The surface this binder covers is an aromatic patch ringed by charges. One helix of the target displays two phenylalanines and a tyrosine among acidic and basic side chains, and a neighbouring strand and loop add a pair of aspartates. The target is a bacterial nucleotidyltransferase domain-containing protein, and its partner is a helical minibinder of 94 residues.

Here is the target: MIAAVTDHITEIEALCRRFGVRRLVVFGSAVDGTFRAGLSDVDFLVELDPPAGQSRFDAYFGLKEALESLLHSPVDLVDPSALRNPYLAATVRENQAELYAA

And here is the starting binder: NNWREEQLEKMREYLEEARDEYGIPPETVRDIYEEFVKLLERIRKNRDKEISIELIRKFVEFAETYLRGNPNYEEMSEELKDILEDLMDAVRRQ

Computed backbone of the complex, before any changes:
Amino acid sequence: MIAAVTDHITEIEALCRRFGVRRLVVFGSAVDGTFRAGLSDVDFLVELDPPAGQSRFDAYFGLKEALESLLHSPVDLVDPSALRNPYLAATVRENQAELYAA
Amino acid sequence: NNWREEQLEKMREYLEEARDEYGIPPETVRDIYEEFVKLLERIRKNRDKEISIELIRKFVEFAETYLRGNPNYEEMSEELKDILEDLMDAVRRQ
């Protein structure tokens, strides 16, 4: 798993609490050793459940942009519904690490 | 019927098709629709067209996160983008 994630785990956990993340999983190149700075996105599977009165739209972009700033890399946030795609589901299953669970 | 009601009807029809023809869960459809209602209100209150255009682009990205796993993703994405491009054009004409 890339050092940018492991070095900032406390900050990532704080962002998850701030934006109402129920579960956050890093997967793909950030985990499997193929990450290329400047070319790769950092991929997260995210279950968003913001408190009543908070916009899911704002939580999505708030989290995405904060993670991008923290990690200095583009971030792709994936909803669990995308796992209906079997190729994506296989990728997540093979190369993942859970970072946060509320 | 005003401009806002026309945009809501387009999105409602799209999301009903997404639910009924493409199997998007009803709760997902409702969540996307609720955020679209909020988007239109932010556009109505916002006097900067550039900010409104950027919010619409972000809404496309947001909604697509719920479509990506669907076998019909390409069709659904293309139709969504057409609806929201029409919305951007309407904003530009204001």

Every structure and binding effect we discuss is a prediction, and nothing has been measured.

The binder's second helix meets target residues Ser55 through Asp58, while its third lies across the target's Phe57, Tyr60 and Phe61. Each design makes a few swaps in the parent, meaning the best binder so far.

We begin with Lys58Arg and Glu79Arg. The binder's Lys58 rests on target Phe57 and Phe61 and forms a salt bridge with target Glu65, while its Glu79 makes no lasting contact. The predicted effect is neutral, so the parent stays. Arginine keeps all of lysine's contacts, probably because both offer a long stem with a positive tip.

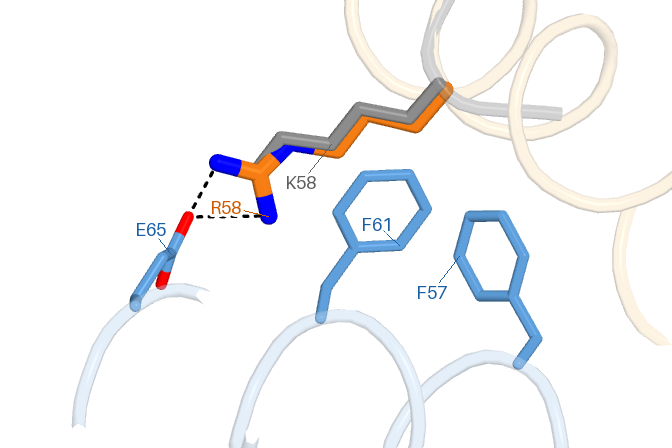
Lys58Arg is shown with the old side chain in gray, the new one in orange, and target Phe57, Phe61 and Glu65 in blue. Each close-up shows one of several predicted models, with close polar atoms joined by dashes; the text follows the consensus of the predictions, so the two can differ.

Now consider Glu35Phe, Lys58Trp and Arg68Phe. The binder's Glu35 hydrogen-bonds to target Ser55 and the backbone of Arg56, and its Lys58 and Arg68 pair with target Glu65 and Asp76. Here the predicted effect is strongly negative. No reliable bound arrangement emerges, perhaps because bulky rings cannot replace those polar links.

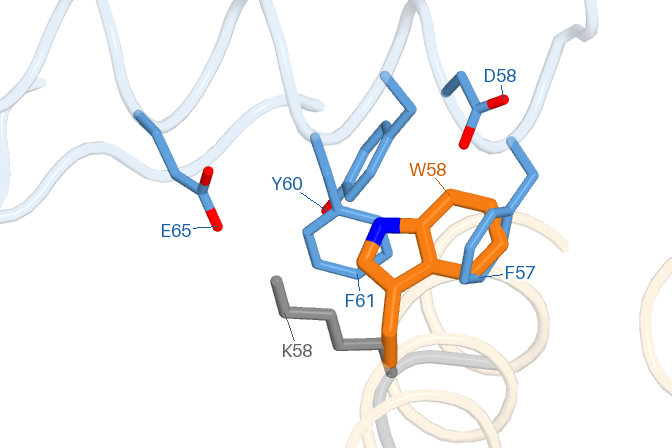
Lys58Trp is laid onto the parent's pose near target Phe57, Phe61 and Glu65.

Next come Arg42Glu, Glu61Lys and Gly69Val. In the parent, Arg42 pairs with target Asp58, Glu61 pairs with target Lys64, and Gly69 shares a backbone hydrogen bond with target Asn85. The predicted effect is large and negative, and the binder's placement becomes uncertain. Both charge reversals would turn attraction into repulsion, and valine may also strain the loop.

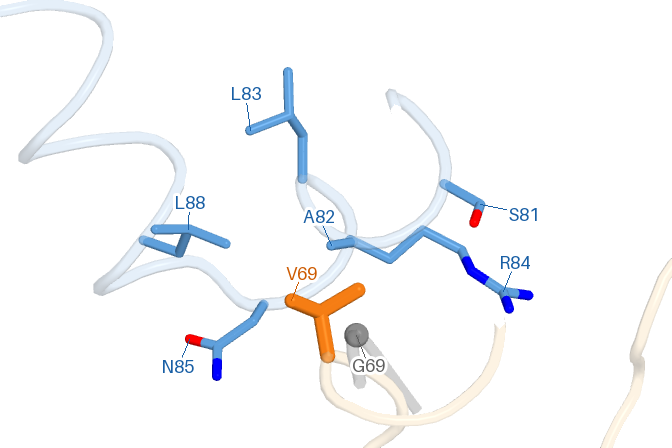
Gly69Val is superimposed on the parent's pose beside target Arg84 and Asn85.

Arg42Gln and Leu55Tyr change the partner of target Asp58 and a leucine touching target Phe57. Together they have a strongly negative predicted effect. Neither new residue holds a contact, binder Phe59 leaves target Phe57, and binder Glu35 loses its bond to the target backbone. The lost charge or the larger ring may unseat this whole region.

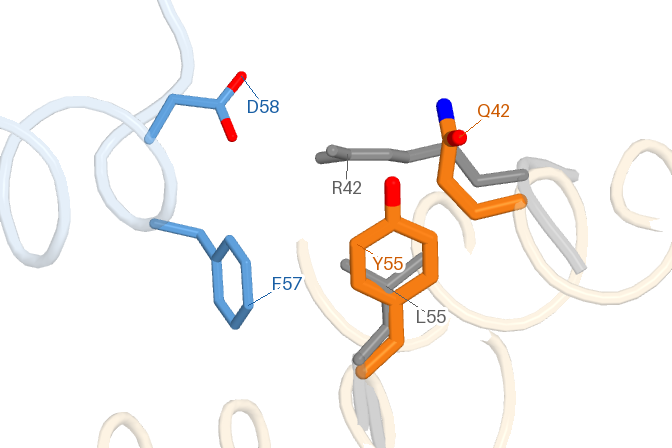
Arg42Gln and Leu55Tyr appear with target Phe57 and Asp58.

What about Glu61Asp, Phe62Asn and Arg68Glu? The binder's Phe62 nestles against target Arg56, Phe57 and Tyr60, while the other two form the bridges to target Lys64 and Asp76. The prediction is sharply negative. We have no trustworthy complex to inspect, but a shortened acid, a missing central ring and a reversed charge could each contribute.

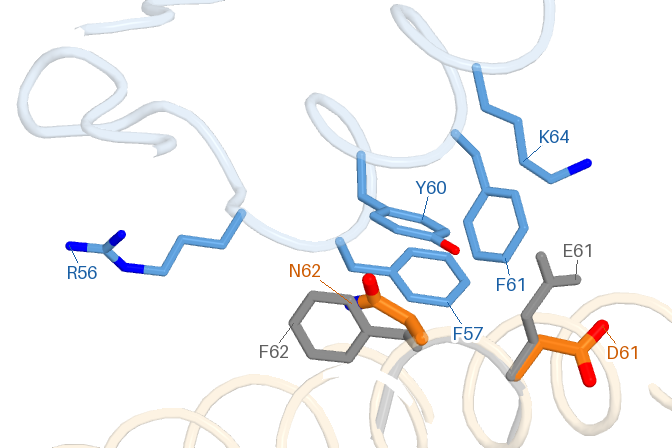
Phe62Asn and Glu61Asp are overlaid on the parent's pose by target Arg56, Phe57, Tyr60 and Lys64.

Lys58Phe and Glu61Leu replace residues that lie on the target's aromatic rings and pair with its Glu65 and Lys64. The predicted effect is heavily negative, with no dependable docking. The patch looks greasy, but its charged rim apparently needs partners.

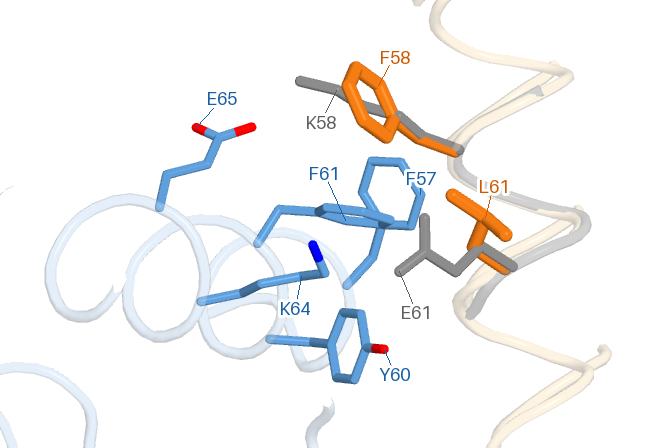
Glu61Leu and Lys58Phe are placed on the parent's pose among target Phe57, Tyr60, Phe61, Lys64 and Glu65.

Take Lys38Tyr, Arg42Lys and Lys58Asn. The binder's Lys38 only grazes target Ser55, while its Arg42 and Lys58 bridge to target Asp58 and Glu65. This design has a large negative predicted effect. The new tyrosine hydrogen-bonds to target Asp58, and the new lysine keeps the bridge there. However, asparagine loses target Glu65, and binder Leu55 comes off target Phe57. Those losses may outweigh the added contacts.

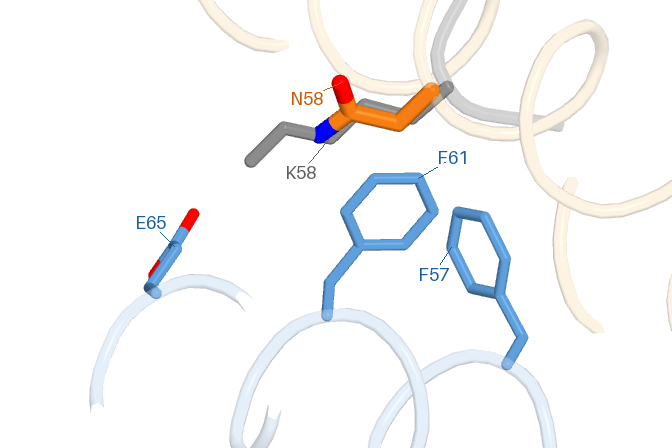
Lys58Asn is drawn with target Phe57, Phe61 and Glu65.

Another design combines Glu61Ser and Tyr66Thr. The binder's Glu61 hydrogen-bonds to target Tyr60 alongside its salt bridge, and its Tyr66 leans on target Asp79. The predicted effect is strongly negative. The binder finds no convincing position, possibly because both replacements are too short to reach those partners.

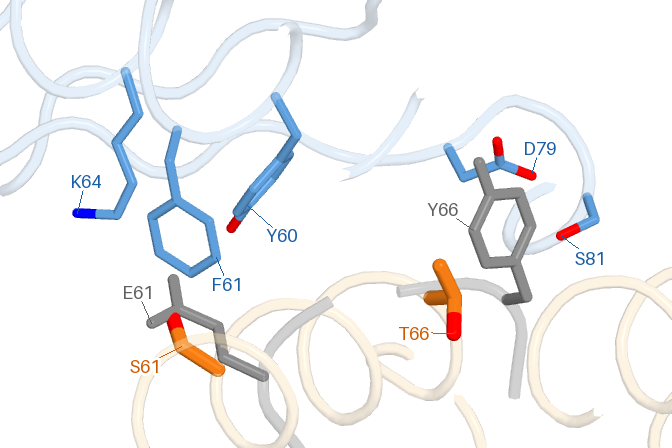
Glu61Ser and Tyr66Thr are shown with target Tyr60, Lys64 and Asp79.

We turn to Asn1Met, Glu64Lys and Thr65Val. Of the original residues, only Thr65 steadily touches the target, at Tyr60. Predicted binding is essentially unchanged, and we keep the parent. Valine, similar in shape to threonine, touches target Tyr60 and Asp79, and binder Arg68 gains contact with target Ala82, without any net benefit.

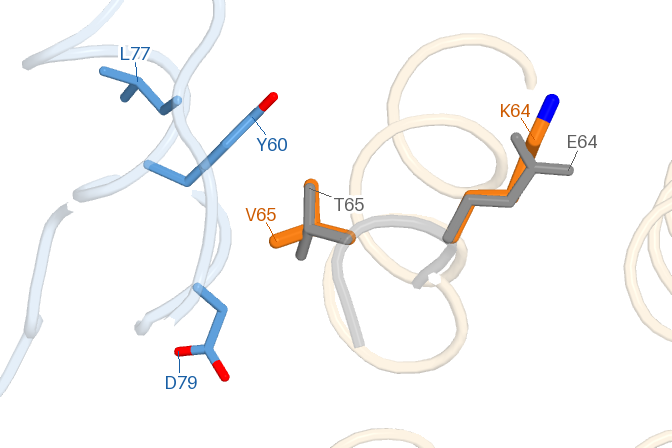
Thr65Val and Glu64Lys appear with target Tyr60, Leu77 and Asp79.

Glu35Asp, Lys58Arg and Arg68Lys alter the residues facing target Ser55 and Arg56, Glu65, and Asp76, respectively. The predicted effect is negative. Both salt bridges survive, but the aspartate trades glutamate's hydrogen bonds for one to the backbone of target Phe57. That makes the shorter acid the likeliest cause.

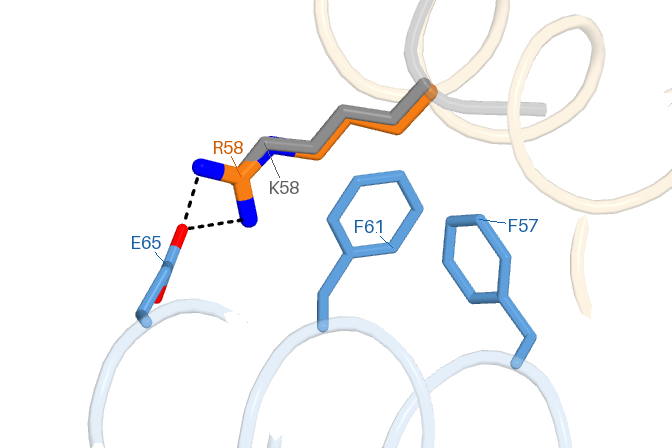
Lys58Arg is seen beside target Phe57, Phe61 and Glu65.

With Arg42Gln and Tyr66Ser, we change the contacts to target Asp58 and Asp79. The prediction comes out strongly negative. Glutamine holds no contact, and serine merely brushes target Ser81. As in the earlier Arg42Gln design, binder Leu55 and Phe59 leave target Phe57, and binder Glu35 loses its backbone partner. The repetition suggests that this arginine helps seat the binder.

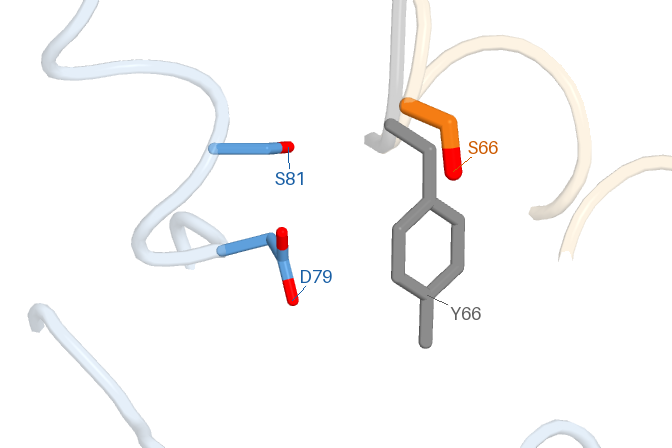
Tyr66Ser is drawn near target Asp79 and Ser81.

Glu35Asn and Glu61Ile replace the acids that hydrogen-bond to target Ser55 and Tyr60. Their predicted effect is negative by a wide margin. Asparagine hardly reaches the target, while isoleucine still touches target Tyr60 and Phe61 but makes no hydrogen bond or salt bridge. Packing alone seems insufficient.

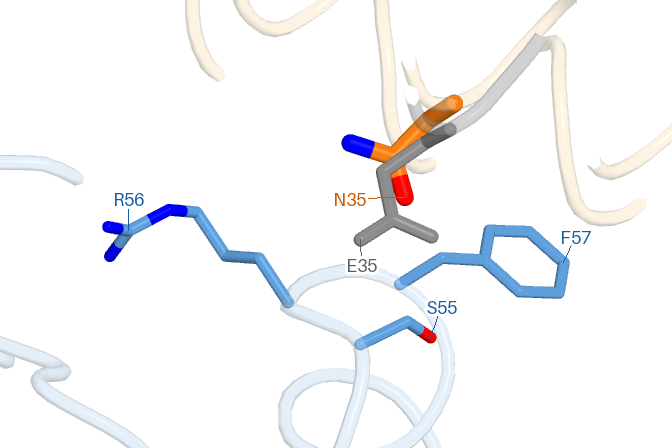
Glu35Asn appears alongside target Ser55, Arg56 and Phe57.

Now try Asp31Arg and Tyr66Trp. The binder's Asp31 forms a salt bridge with target Arg56, and its Tyr66 sits against target Asp79. We get a strongly negative predicted effect. Tryptophan keeps that contact and adds target Arg56 and Ser81, but the new arginine puts positive charge beside target Arg56. Repulsion is a plausible cause, though the larger ring may share the blame.

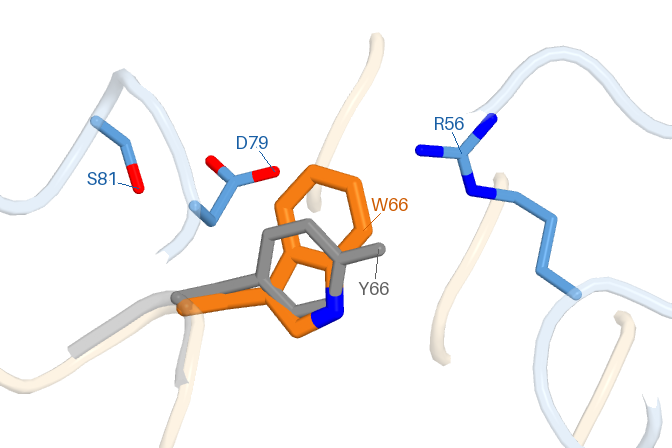
Tyr66Trp is shown among target Arg56, Asp79 and Ser81.

Then come Asp31Met, Lys58Arg and Asn72His. The aspartate and lysine pair with target Arg56 and Glu65, while the asparagine has no steady partner. The predicted effect is positive, and this design becomes the parent, carrying all three swaps forward. Methionine lies against target Arg56 without a salt bridge, arginine preserves lysine's contacts, and histidine stays unengaged. Since Lys58Arg appeared in a neutral design, methionine packing may explain the gain, but no design isolates it.

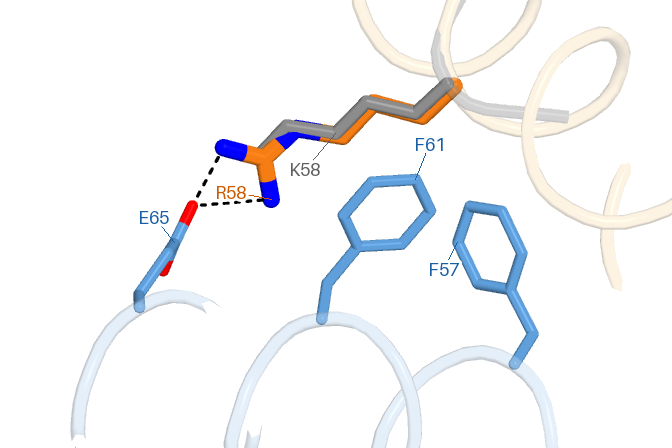
Lys58Arg is pictured with target Phe57, Phe61 and Glu65.

On this parent we have Arg58Lys, Phe62Leu and Tyr66Arg. The binder's Arg58 bridges to target Glu65, its Phe62 meets target Arg56, Phe57 and Tyr60, and its Tyr66 touches target Asp79. The predicted effect is severely negative, and no clear binding mode remains. Lysine already served at binder position 58, so suspicion falls on losing one or both rings.

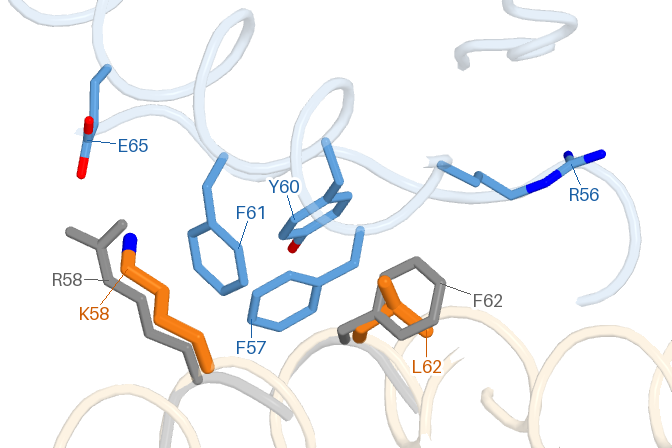
Arg58Lys and Phe62Leu are laid onto the parent's pose near target Arg56, Phe57, Tyr60 and Glu65.

Consider Lys38Leu and Thr65Val, where the old lysine skims target Ser55 and the threonine rests on target Tyr60. This pair has a positive predicted effect, and both swaps are kept. Leucine remains at the fringe, while valine again adds contact with target Asp79. Because Thr65Val also appeared in a neutral design, the contacts do not settle which swap helps.

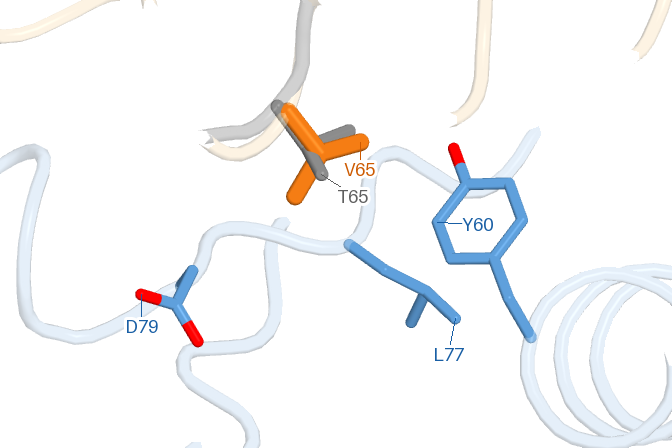
Thr65Val is shown next to target Tyr60, Leu77 and Asp79.

That gives us the best design overall, with Asp31Met, Lys38Leu, Lys58Arg, Thr65Val and Asn72His. Relative to the start, the predicted effect is strongly positive, and the interface is modelled with confidence.

Its sequence is: NNWREEQLEKMREYLEEARDEYGIPPETVRMIYEEFVLLLERIRKNRDKEISIELIRRFVEFAEVYLRGNPHYEEMSEELKDILEDLMDAVRRQ

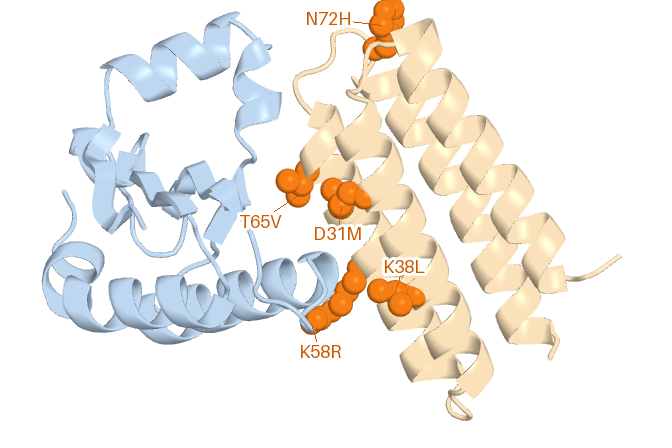
The whole final complex has the target in pale blue, the binder in pale orange, and the side chains changed from the start as orange spheres.

So what does this target want? The swaps came in groups, so the lessons for single positions are inferences. The predictions favor a hydrophobic centre, with binder Leu55, Phe59 and Phe62 gathered on target Phe57, valine or threonine at binder position 65 against target Tyr60, and binder Tyr66 on target Asp79.

Around that centre, they favor long, complementary side chains on the binder: Glu35 for target Ser55 and the Arg56 backbone, Arg42 for target Asp58, arginine or lysine at 58 for target Glu65, Glu61 for target Tyr60 and Lys64, and a positive residue at 68 for target Asp76. Binder position 31 can give up its salt bridge for methionine. The predictions argue against placing like charges together, shortening the two glutamates, removing the aromatic rings at binder positions 62 and 66, or trading the charges at 35, 58 and 61 for hydrophobic bulk.